# Side-chain changes in a minibinder designed against RimM

The target was ribosome maturation factor RimM, a bacterial protein that assists assembly of the small ribosomal subunit. The site extended over several strands, their neighboring loops and short stretches of helix, and presented a mixture of nonpolar, polar and charged residues.

Target sequence: MNSLENLILVGVIKSCHGIKGHIILKSFTIPTTKILERNLVNESQENINIKLISQNAKGELICTFNDISTRNEAENLKGYKLFCLRASLPELEEDEFYIADLNHLTILDQDHKKVGKIKNILNFGAGDIIEIEFLDQTTELLPFNKQFFPVITKNYGILNYKREV

Starting 84-residue binder: MEEIIRRAKELFGRDFEPAPYSSFQWDPENRVYVLRVRDRRIDDRVFAVEDLETGEFEFHLVDEEERQRQRERNRELYARIPDQ

This is the structural model for those sequences.
């Protein structure tokens, strides 16, 4: 059974490019070109083969797609989703976590009482920031480090921070 | 902090105030400041990064559009939890 839980969406075909069956690919990986290093499949887990031709000024990738060679074939691919298997991703180091596993993670205090959840993870180049939503639906931005989050598991995190009321 | 709030208003056109956890040192070279909109119905934030060597600032508005960009980008990304 092919479950979407085992697939990670990594790109989508935005449009065709030129007359030789090339496509414009919007990549969701970081860096953008990392998608080229993945074993790509469609929703049915059928293999997809892409090859980079060039990168446009918007950072989108112009690629070949399997064996297609005509614009008409490429036009039919608009909106086509590209995935990789979760199991094919690199092994994480001991203190690394997939962001998908952190989203909506339940956050407890050090007495193991629920205080909120992770609403979003932000990064502007210097490190990860957790946007936490508390039970009263207010939010705060806290640095993702062991001082504030001494324990993170797949099912919950422990927050070491006391809000001012 | 007053200067950071003034600059954020110039850049983004809103009245900001310090967030409850409003500043921290990210690494030896960078300090971060977090602002929230005074009108609590608006959940925008400003994330200002000070380069401690040069004294220059980089300002980031965190609105709903930026939050959606971050969520889309996050699908394959991982986070590392550093030691203190």
């Amino acid at each position: 059974m092919n479950s979407l839980e085992n697939l990670i969406l990594v790109g989508v075909i935005k449009s065709c490019h030129g007359i030789k069956g090339h496509i414009i690919l919007k990549s969701f990986t970081i860096p953008t070109t990392k998608i080229l290093e993945r074993n790509l499949v469609n929703e049915s887990q059928e293999n997809i083969n892409i090859k980079l031709i060039s990168q446009n000024a918007k950072g989108e990738l112009i690629c070949t797609f399997n064996d297609i060679s005509t614009r008409n074939e490429a036009e039919n691919l608009k909106g086509y989703k590209l995935f990789c298997l979760r199991a094919s991703l690199p092994e994480l180091e001991e203190d690394e976590f997939y962001i998908a596993d952190l989203n909506h993670l339940t956050i407890l205090d050090q007495d193991h009482k629920k205080v909120g959840k992770i609403k979003n993870i932000l990064n502007f180049g210097a490190g990860d920031i957790i946007e936490i939503e508390f039970l009263d639906q207010t939010t705060e931005l806290l640095p993702f480090n062991k001082q504030f989050f001494p324990v993170i598991t797949k099912n919950y995190g422990i927050l070491n921070y006391k809000r001012e009321v | 902090m007053e200067e950071i709030i003034r600059r954020a208003k110039e850049l983004f056109g809103r009245d900001f105030e310090p967030a409850p956890y409003s500043s921290f040192q990210w690494d030896p070279e960078n300090r971060v400041y977090v602002l929230r909109v005074r009108d609590r119905r608006i959940d925008d934030r400003v994330f200002a990064v000070e380069d401690l060597e040069t004294g220059e600032f980089e300002f980031h508005l965190v609105d709903e559009e930026e939050r959606q960009r971050q969520r889309e980008r996050n699908r394959e990304l991982y986070a590392r939890i550093p030691d203190q």

In the starting complex, the binder's sheet lay against target F124, I129 and L141. Its second helix ran past target N120 to F124, and its C-terminal segment paired with the target backbone between D95 and I99. All structures were computed, and each change's effect on binding was likewise calculated rather than measured. Every mutant was made from, and compared with, the best design up to that point, called the baseline.

## 1. F47K

The predicted effect of F47K, in the binder's fourth strand, was negative. F47 had rested against target F124 and I129, whereas the mutant could not be placed reliably on the target. A charged amine was probably a poor partner for these nonpolar side chains. The starting design remained the baseline.

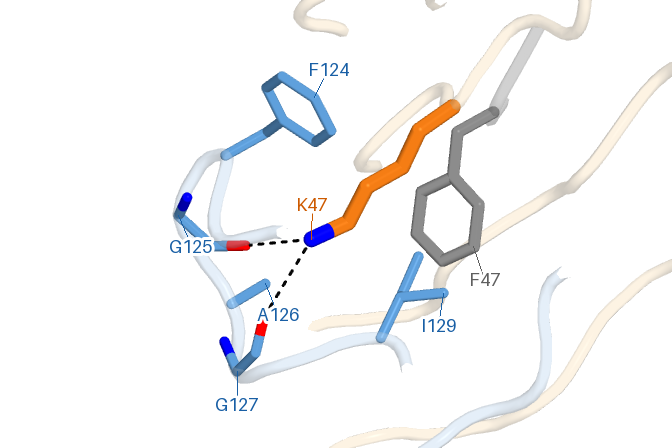
F47K beside target F124, A126 and I129, with the old side chain in gray, the new one in orange and target residues in blue. Here and below, any dashes link polar atoms that lie close in one sampled model; the description keeps to bonds found in a majority of the models.

## 2. Q70T

Q70T, in the second helix, was inferior by the score and was discarded. Q70 had contacted target L122 and hydrogen-bonded to the backbone of target N123. Threonine may have been too short to reach that backbone, although the mutant's placement was too uncertain to show this.

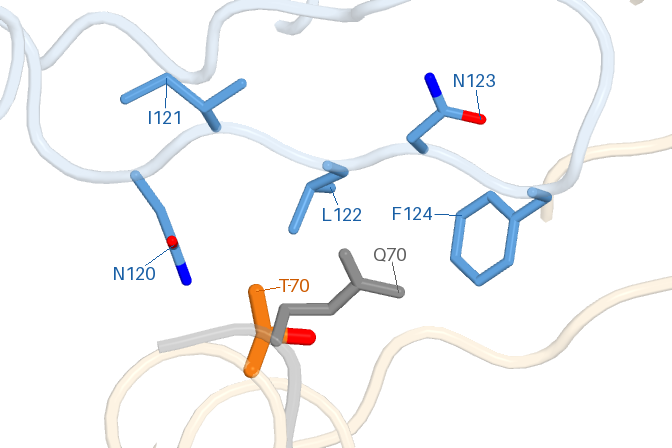
Q70T laid onto the earlier design's pose, near target L122, N123 and F124.

## 3. R71T

The neighboring helical change R71T was predicted to be tolerated. R71 had only grazed target N120, while the threonine formed a hydrogen bond with it. Such a bond can add little when it replaces bonds to water, which may explain the even result. The baseline kept R71.

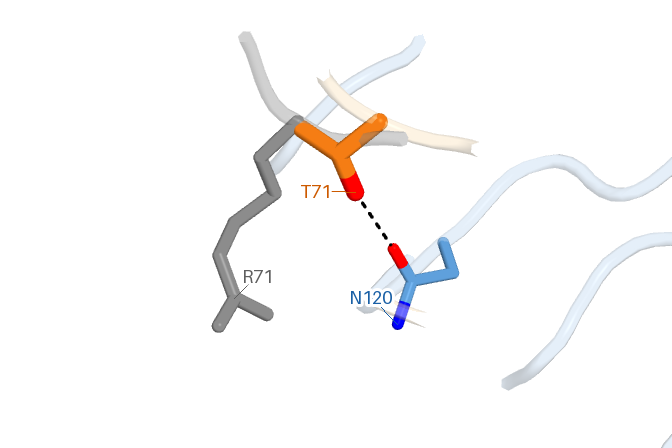
R71T next to target N120.

## 4. E66K

E66K made the design less likely to bind, by the model, and was not kept. E66, also in the second helix, had lain against target F124, and no dependable arrangement emerged for the lysine mutant. The change reversed a charge, but E66 had formed no salt bridge with the target, so the contacts did not explain the loss.

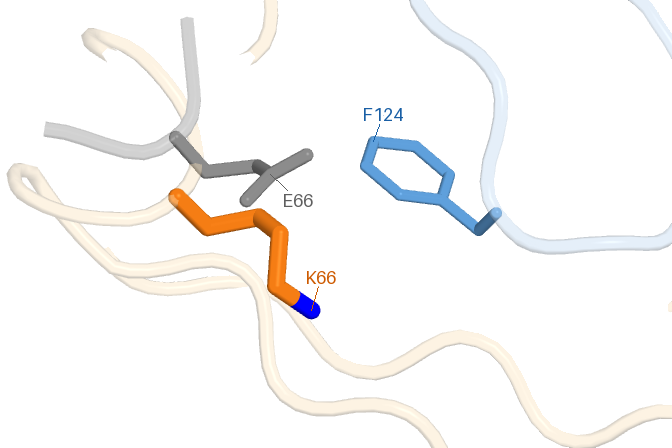
E66K next to target F124.

## 5. F24T and Q84N

Together, F24T and Q84N left the score about level, and neither was adopted. In the second strand, F24 had contacted target I129 and P143, whereas the smaller threonine met target F148. At the C terminus, Q84 had brushed target N145, K146 and Q147, and asparagine made no lasting contact. The new contact at binder position 24 may have offset the lost ones, but the changes were not tested separately.

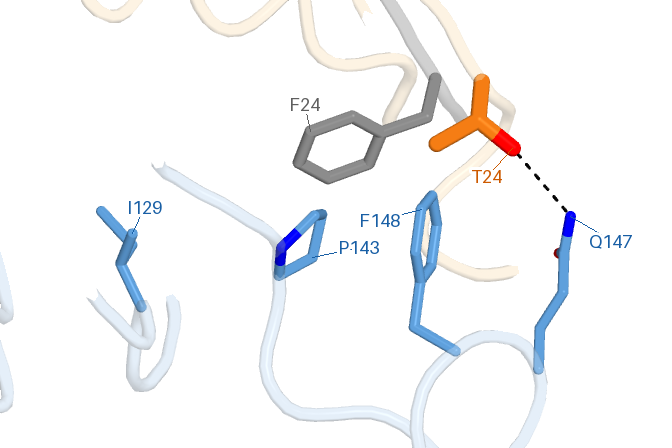
F24T among target I129, P143, Q147 and F148.

## 6. F47N

F47N was predicted to be damaging, and the baseline stood. It removed the ring that had covered target F124 and I129, and the resulting complex was too uncertain to interpret. Because neutral asparagine lost ground as lysine had, the likely common cause was the loss of nonpolar surface.

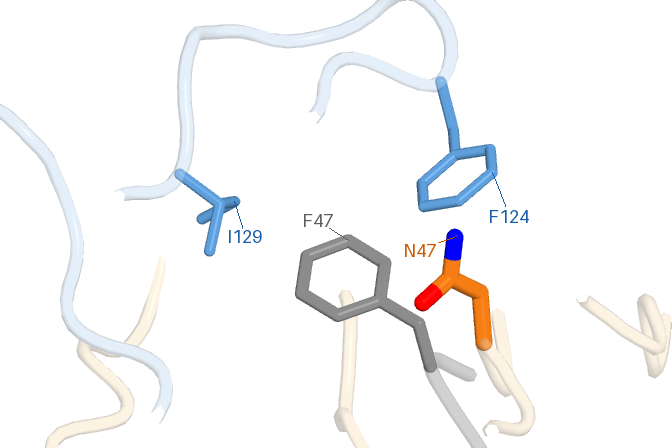
F47N laid onto the earlier design's pose, beside target F124 and I129.

## 7. D83L

D83L, in the C-terminal loop, had a positive predicted effect and gave a new baseline. D83 had formed a salt bridge with target K146. Leucine instead settled against target D95, F97, F144, N145 and K146, and its backbone hydrogen-bonded to that of D95. Binder I81 had previously occupied this pocket and now moved to an adjacent patch.

The overall pose shifted as well. Binder V49 reached target A126, binder N74 bonded to target N120, and binder L77 met target L89 while losing its backbone bond to target I99. Binder Y78 left target L92 and E96. Burying another nonpolar side chain plausibly outweighed the salt bridge, though the wider rearrangement may have contributed.

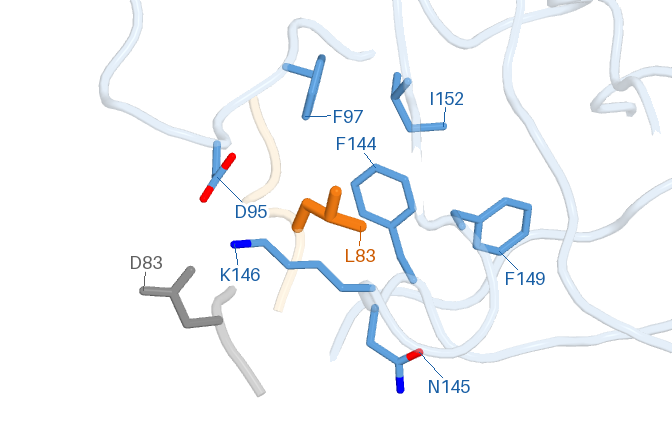
D83L with the old binder laid onto the new pose, among target D95, F97, F144, N145 and K146.

## 8. I81F

I81F, in the sixth strand, was inferior by the score, so isoleucine was retained. In the shifted pose, I81 had paired with the backbone of target F97 and contacted target I99, L102, D128 and F144. Phenylalanine only skimmed target D95, E96 and F97. Binder Y78 gained contact with target Y98, but binder E76 lost target I30, and binder L77 lost target I8 and V10. The larger, rigid ring apparently did not fit and disturbed the surrounding segment.

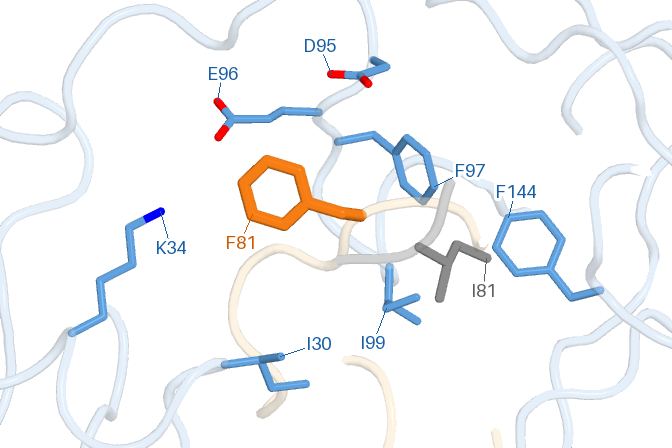
I81F near target D95, E96, F97, I99 and F144.

## 9. Y21V and F24W

The mutant combining Y21V and F24W was far more likely to bind, by the model, and became the baseline. At binder loop position 21, valine kept tyrosine's contacts with target L142 and F148 and exchanged target P143 for Y161. W24 lay on target I129 and P143, as F24 had. Elsewhere, binder W26 lost a hydrogen bond to the target A126 backbone and a contact with target D128, and binder L77 left target V10.

A compact valine and a broad indole may together have fitted this nonpolar surface more closely. The contacts alone did not account for so large a gain, and this mutant could not divide the credit.

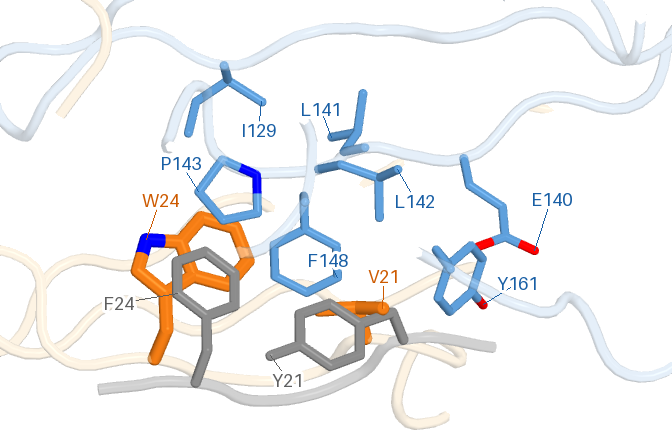
Y21V and F24W against target I129, L142, P143, F148 and Y161.

## 10. L77Q

The predicted effect of L77Q was neutral, and the change was not carried forward. In this baseline, loop residue L77 had made only glancing contact with target I8, and glutamine found no stable partner. Binder Y78 meanwhile traded target K34 for Y98. The leucine presumably had little packing to lose.

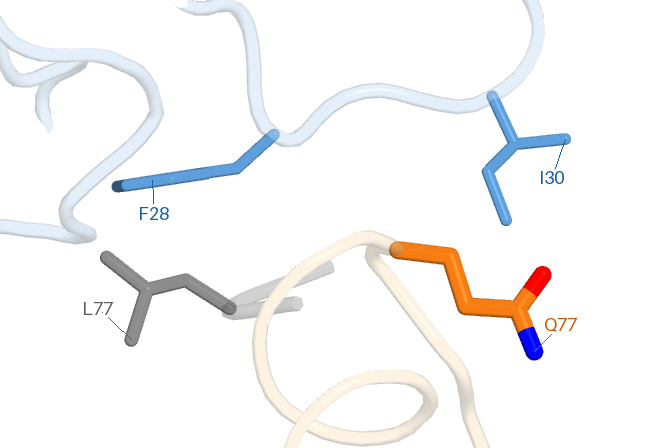
L77Q with the old binder laid onto the new pose, near target F28 and I30.

## 11. V21Y

V21Y, which restored tyrosine while keeping binder W24, was predicted to be damaging. Tyrosine contacted target L142, F148 and Y161, as valine had, and added target P143. Touching more of the target therefore did not help, perhaps because the ring crowded binder W24, which also lay on P143. Valine was retained. This comparison isolated its advantage in the presence of W24 but left the tryptophan's own contribution unsettled.

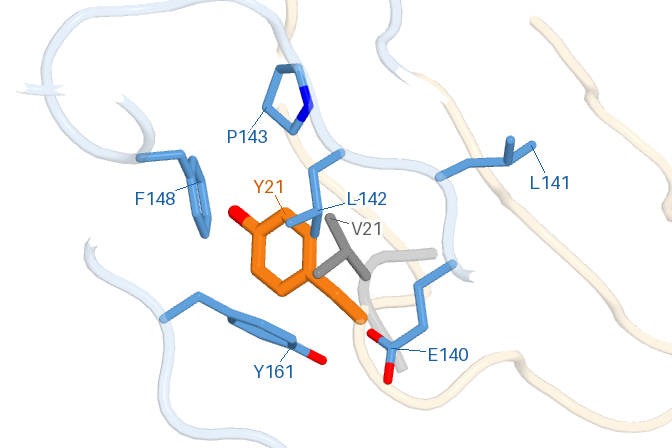
V21Y against target L142, P143, F148 and Y161.

## 12. L83M

By the score, L83M was about equal to the baseline, which kept leucine. Methionine preserved the backbone bond to target D95 and the contacts with target F97, F144, N145 and K146, and extended to target F149 and I152. Binder Y78 lost contact with target K34. The pocket appeared to accept either sizeable nonpolar side chain, with no net reward for the longer reach.

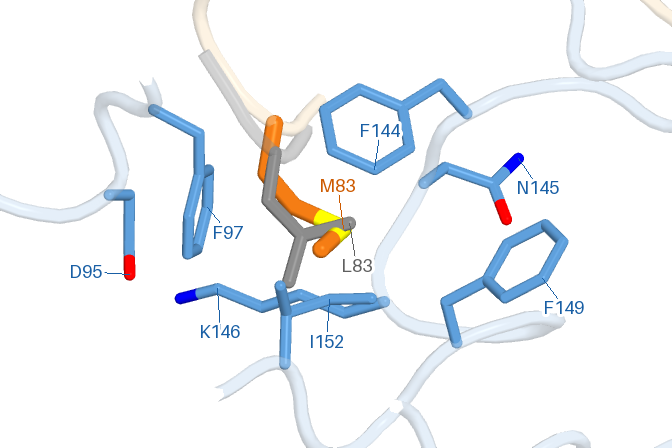
L83M among target D95, F97, F144, K146, F149 and I152.

## 13. R67L and L83S

The predicted effect of R67L with L83S was strongly negative, and both were discarded. In the second helix, R67 had formed a salt bridge with target E131 and a hydrogen bond from its backbone to target N120. Leucine simply leaned on target N120 and L122. Serine at binder position 83 held neither the pocket at target F97 and F144 nor the backbone bond to target D95.

Binder R45 took up a salt bridge with target E131 and lost its bond to the target T139 backbone. New hydrogen bonds joined binder W26 to the target A126 backbone and binder R71 to target N120, while binder Y78 and R80 lost target K34 and Y98, respectively. Removing the arginine and vacating the pocket could both have mattered, but their shares were not resolved.

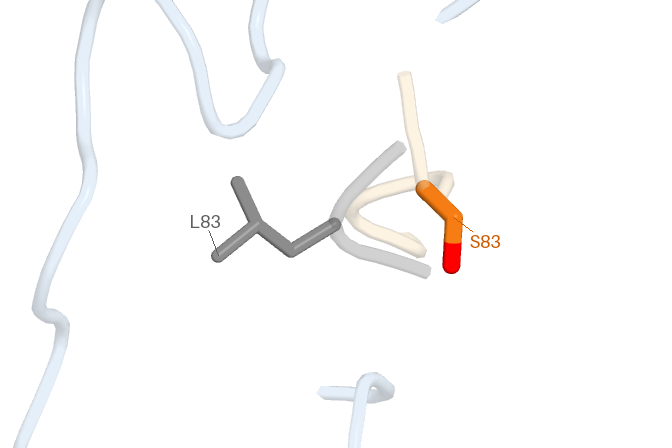
L83S with the old binder laid onto the new pose and no target residue close enough to be drawn.

## 14. A79T and L83A

With A79T and L83A, the design was less likely to bind, by the model, and the baseline was unchanged. Loop residue A79 had contacted target I99 and paired with its backbone. Threonine still touched I99 but paired with target F97 instead, also contacting target F144 and hydrogen-bonding to target D128. Alanine at binder position 83 kept none of leucine's steady contacts.

Binder W24 also lost target I129, and binder Y78 moved from target K34 and R38 to Y98. An empty pocket was a plausible cause shared with the L83S mutant, although neither small residue was tested alone.

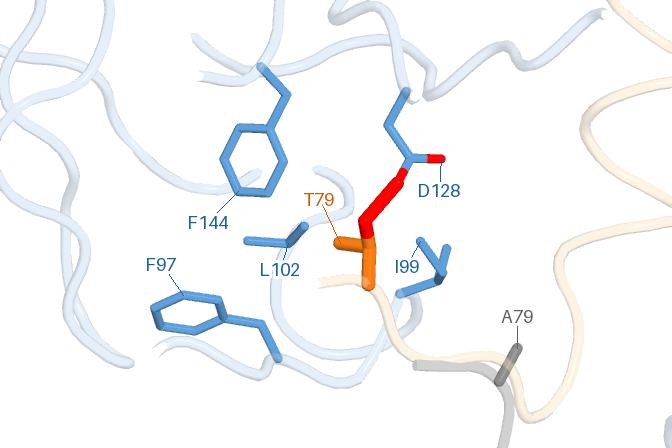
A79T with the old binder laid onto the new pose, near target F97, I99, D128 and F144.

## 15. Y78L

Y78L, in the loop after the second helix, was inferior by the score and was dropped. Y78 had contacted target K34, R38 and L89 and hydrogen-bonded to R38. Leucine stayed against target R38 and L89 and reached P90, but lost K34 and the hydrogen bond. This partly charged patch probably suited tyrosine, which offers both a packing surface and a polar hydroxyl.

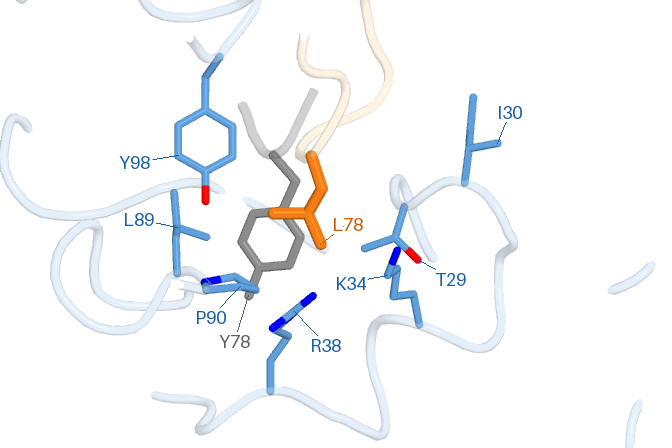
Y78L near target K34, R38, L89 and P90.

## 16. F47I

F47I was predicted to be advantageous and entered the baseline. Isoleucine contacted target F124 and I129, just as phenylalanine had. In addition, binder N30 reached target A126, and binder L77 regained target V10. Unlike lysine and asparagine, isoleucine kept the position nonpolar. Its branched shape and preference for strands may have improved the fit, although the unchanged partners did not reveal why it surpassed phenylalanine.

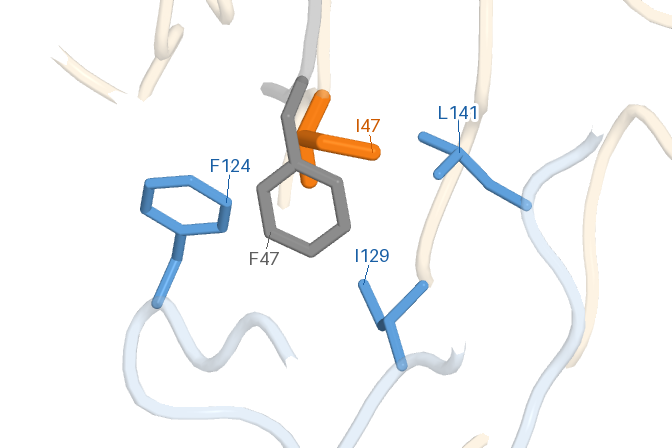
F47I beside target F124, I129 and L141.

## 17. N30H

N30H, in the third strand, was predicted to be tolerated, with no clear benefit, and was not adopted. Histidine lay against target A126 as asparagine had, while binder L77 lost target V10. The larger side chain found no further partner, consistent with a peripheral position.

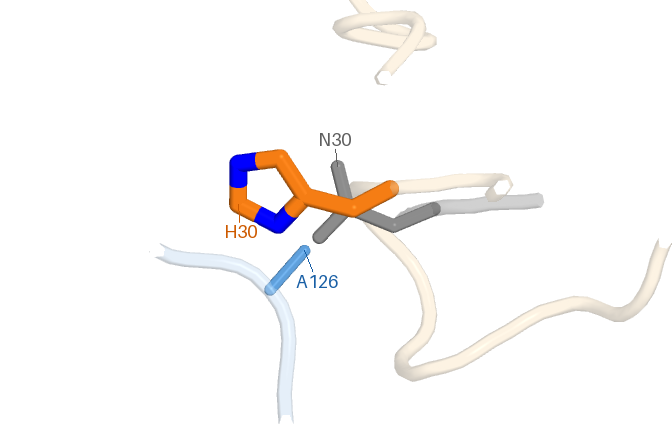
N30H next to target A126.

## The best design and what the predictions favored

The best design was mutant 16, which carried Y21V, F24W, F47I and D83L. It was far superior to the starting design by the score, and its interface was predicted with confidence.

Final binder sequence: MEEIIRRAKELFGRDFEPAPVSSWQWDPENRVYVLRVRDRRIDDRVIAVEDLETGEFEFHLVDEEERQRQRERNRELYARIPLQ

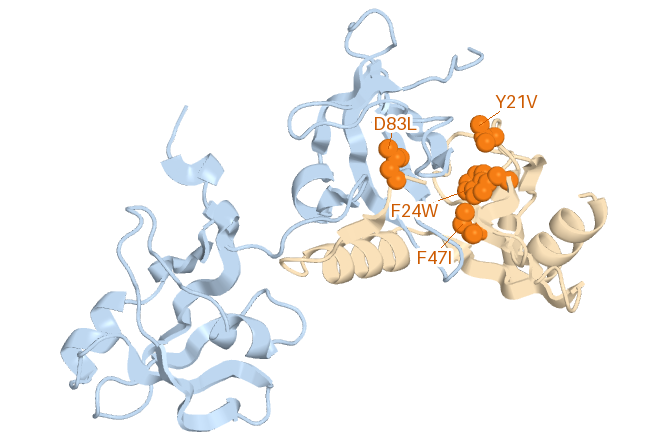
The whole final complex, with the target in pale blue, the binder in pale orange and the side chains changed by Y21V, F24W, F47I and D83L as orange spheres.

The predictions favored nonpolar side chains sized to each patch of RimM. Binder position 83 was best served by leucine or methionine against target F97 and F144, and position 81 by isoleucine rather than phenylalanine near target I99 and L102. At binder position 47, facing target F124 and I129, isoleucine led phenylalanine, and both led lysine and asparagine. Binder V21 paired with W24 was the preferred combination over target L142, P143 and F148.

Around these anchors, the predictions favored keeping the C-terminal backbone pairing with target D95, F97 and I99, along with binder Y78 at target R38, binder Q70 at the target N123 backbone and binder E66 beside target F124. The salt bridge from binder R67 to target E131 also appeared worth keeping, though the evidence came only from a double mutant. Binder positions 30, 71 and 77 accepted the substitutions tried. The binder features to avoid, by the model, were a polar or charged residue at 47, lysine at 66, a shortened side chain at 70, leucine at 78, a bulky ring at 81 or at 21 alongside W24, and aspartate or, probably, a very small residue at 83.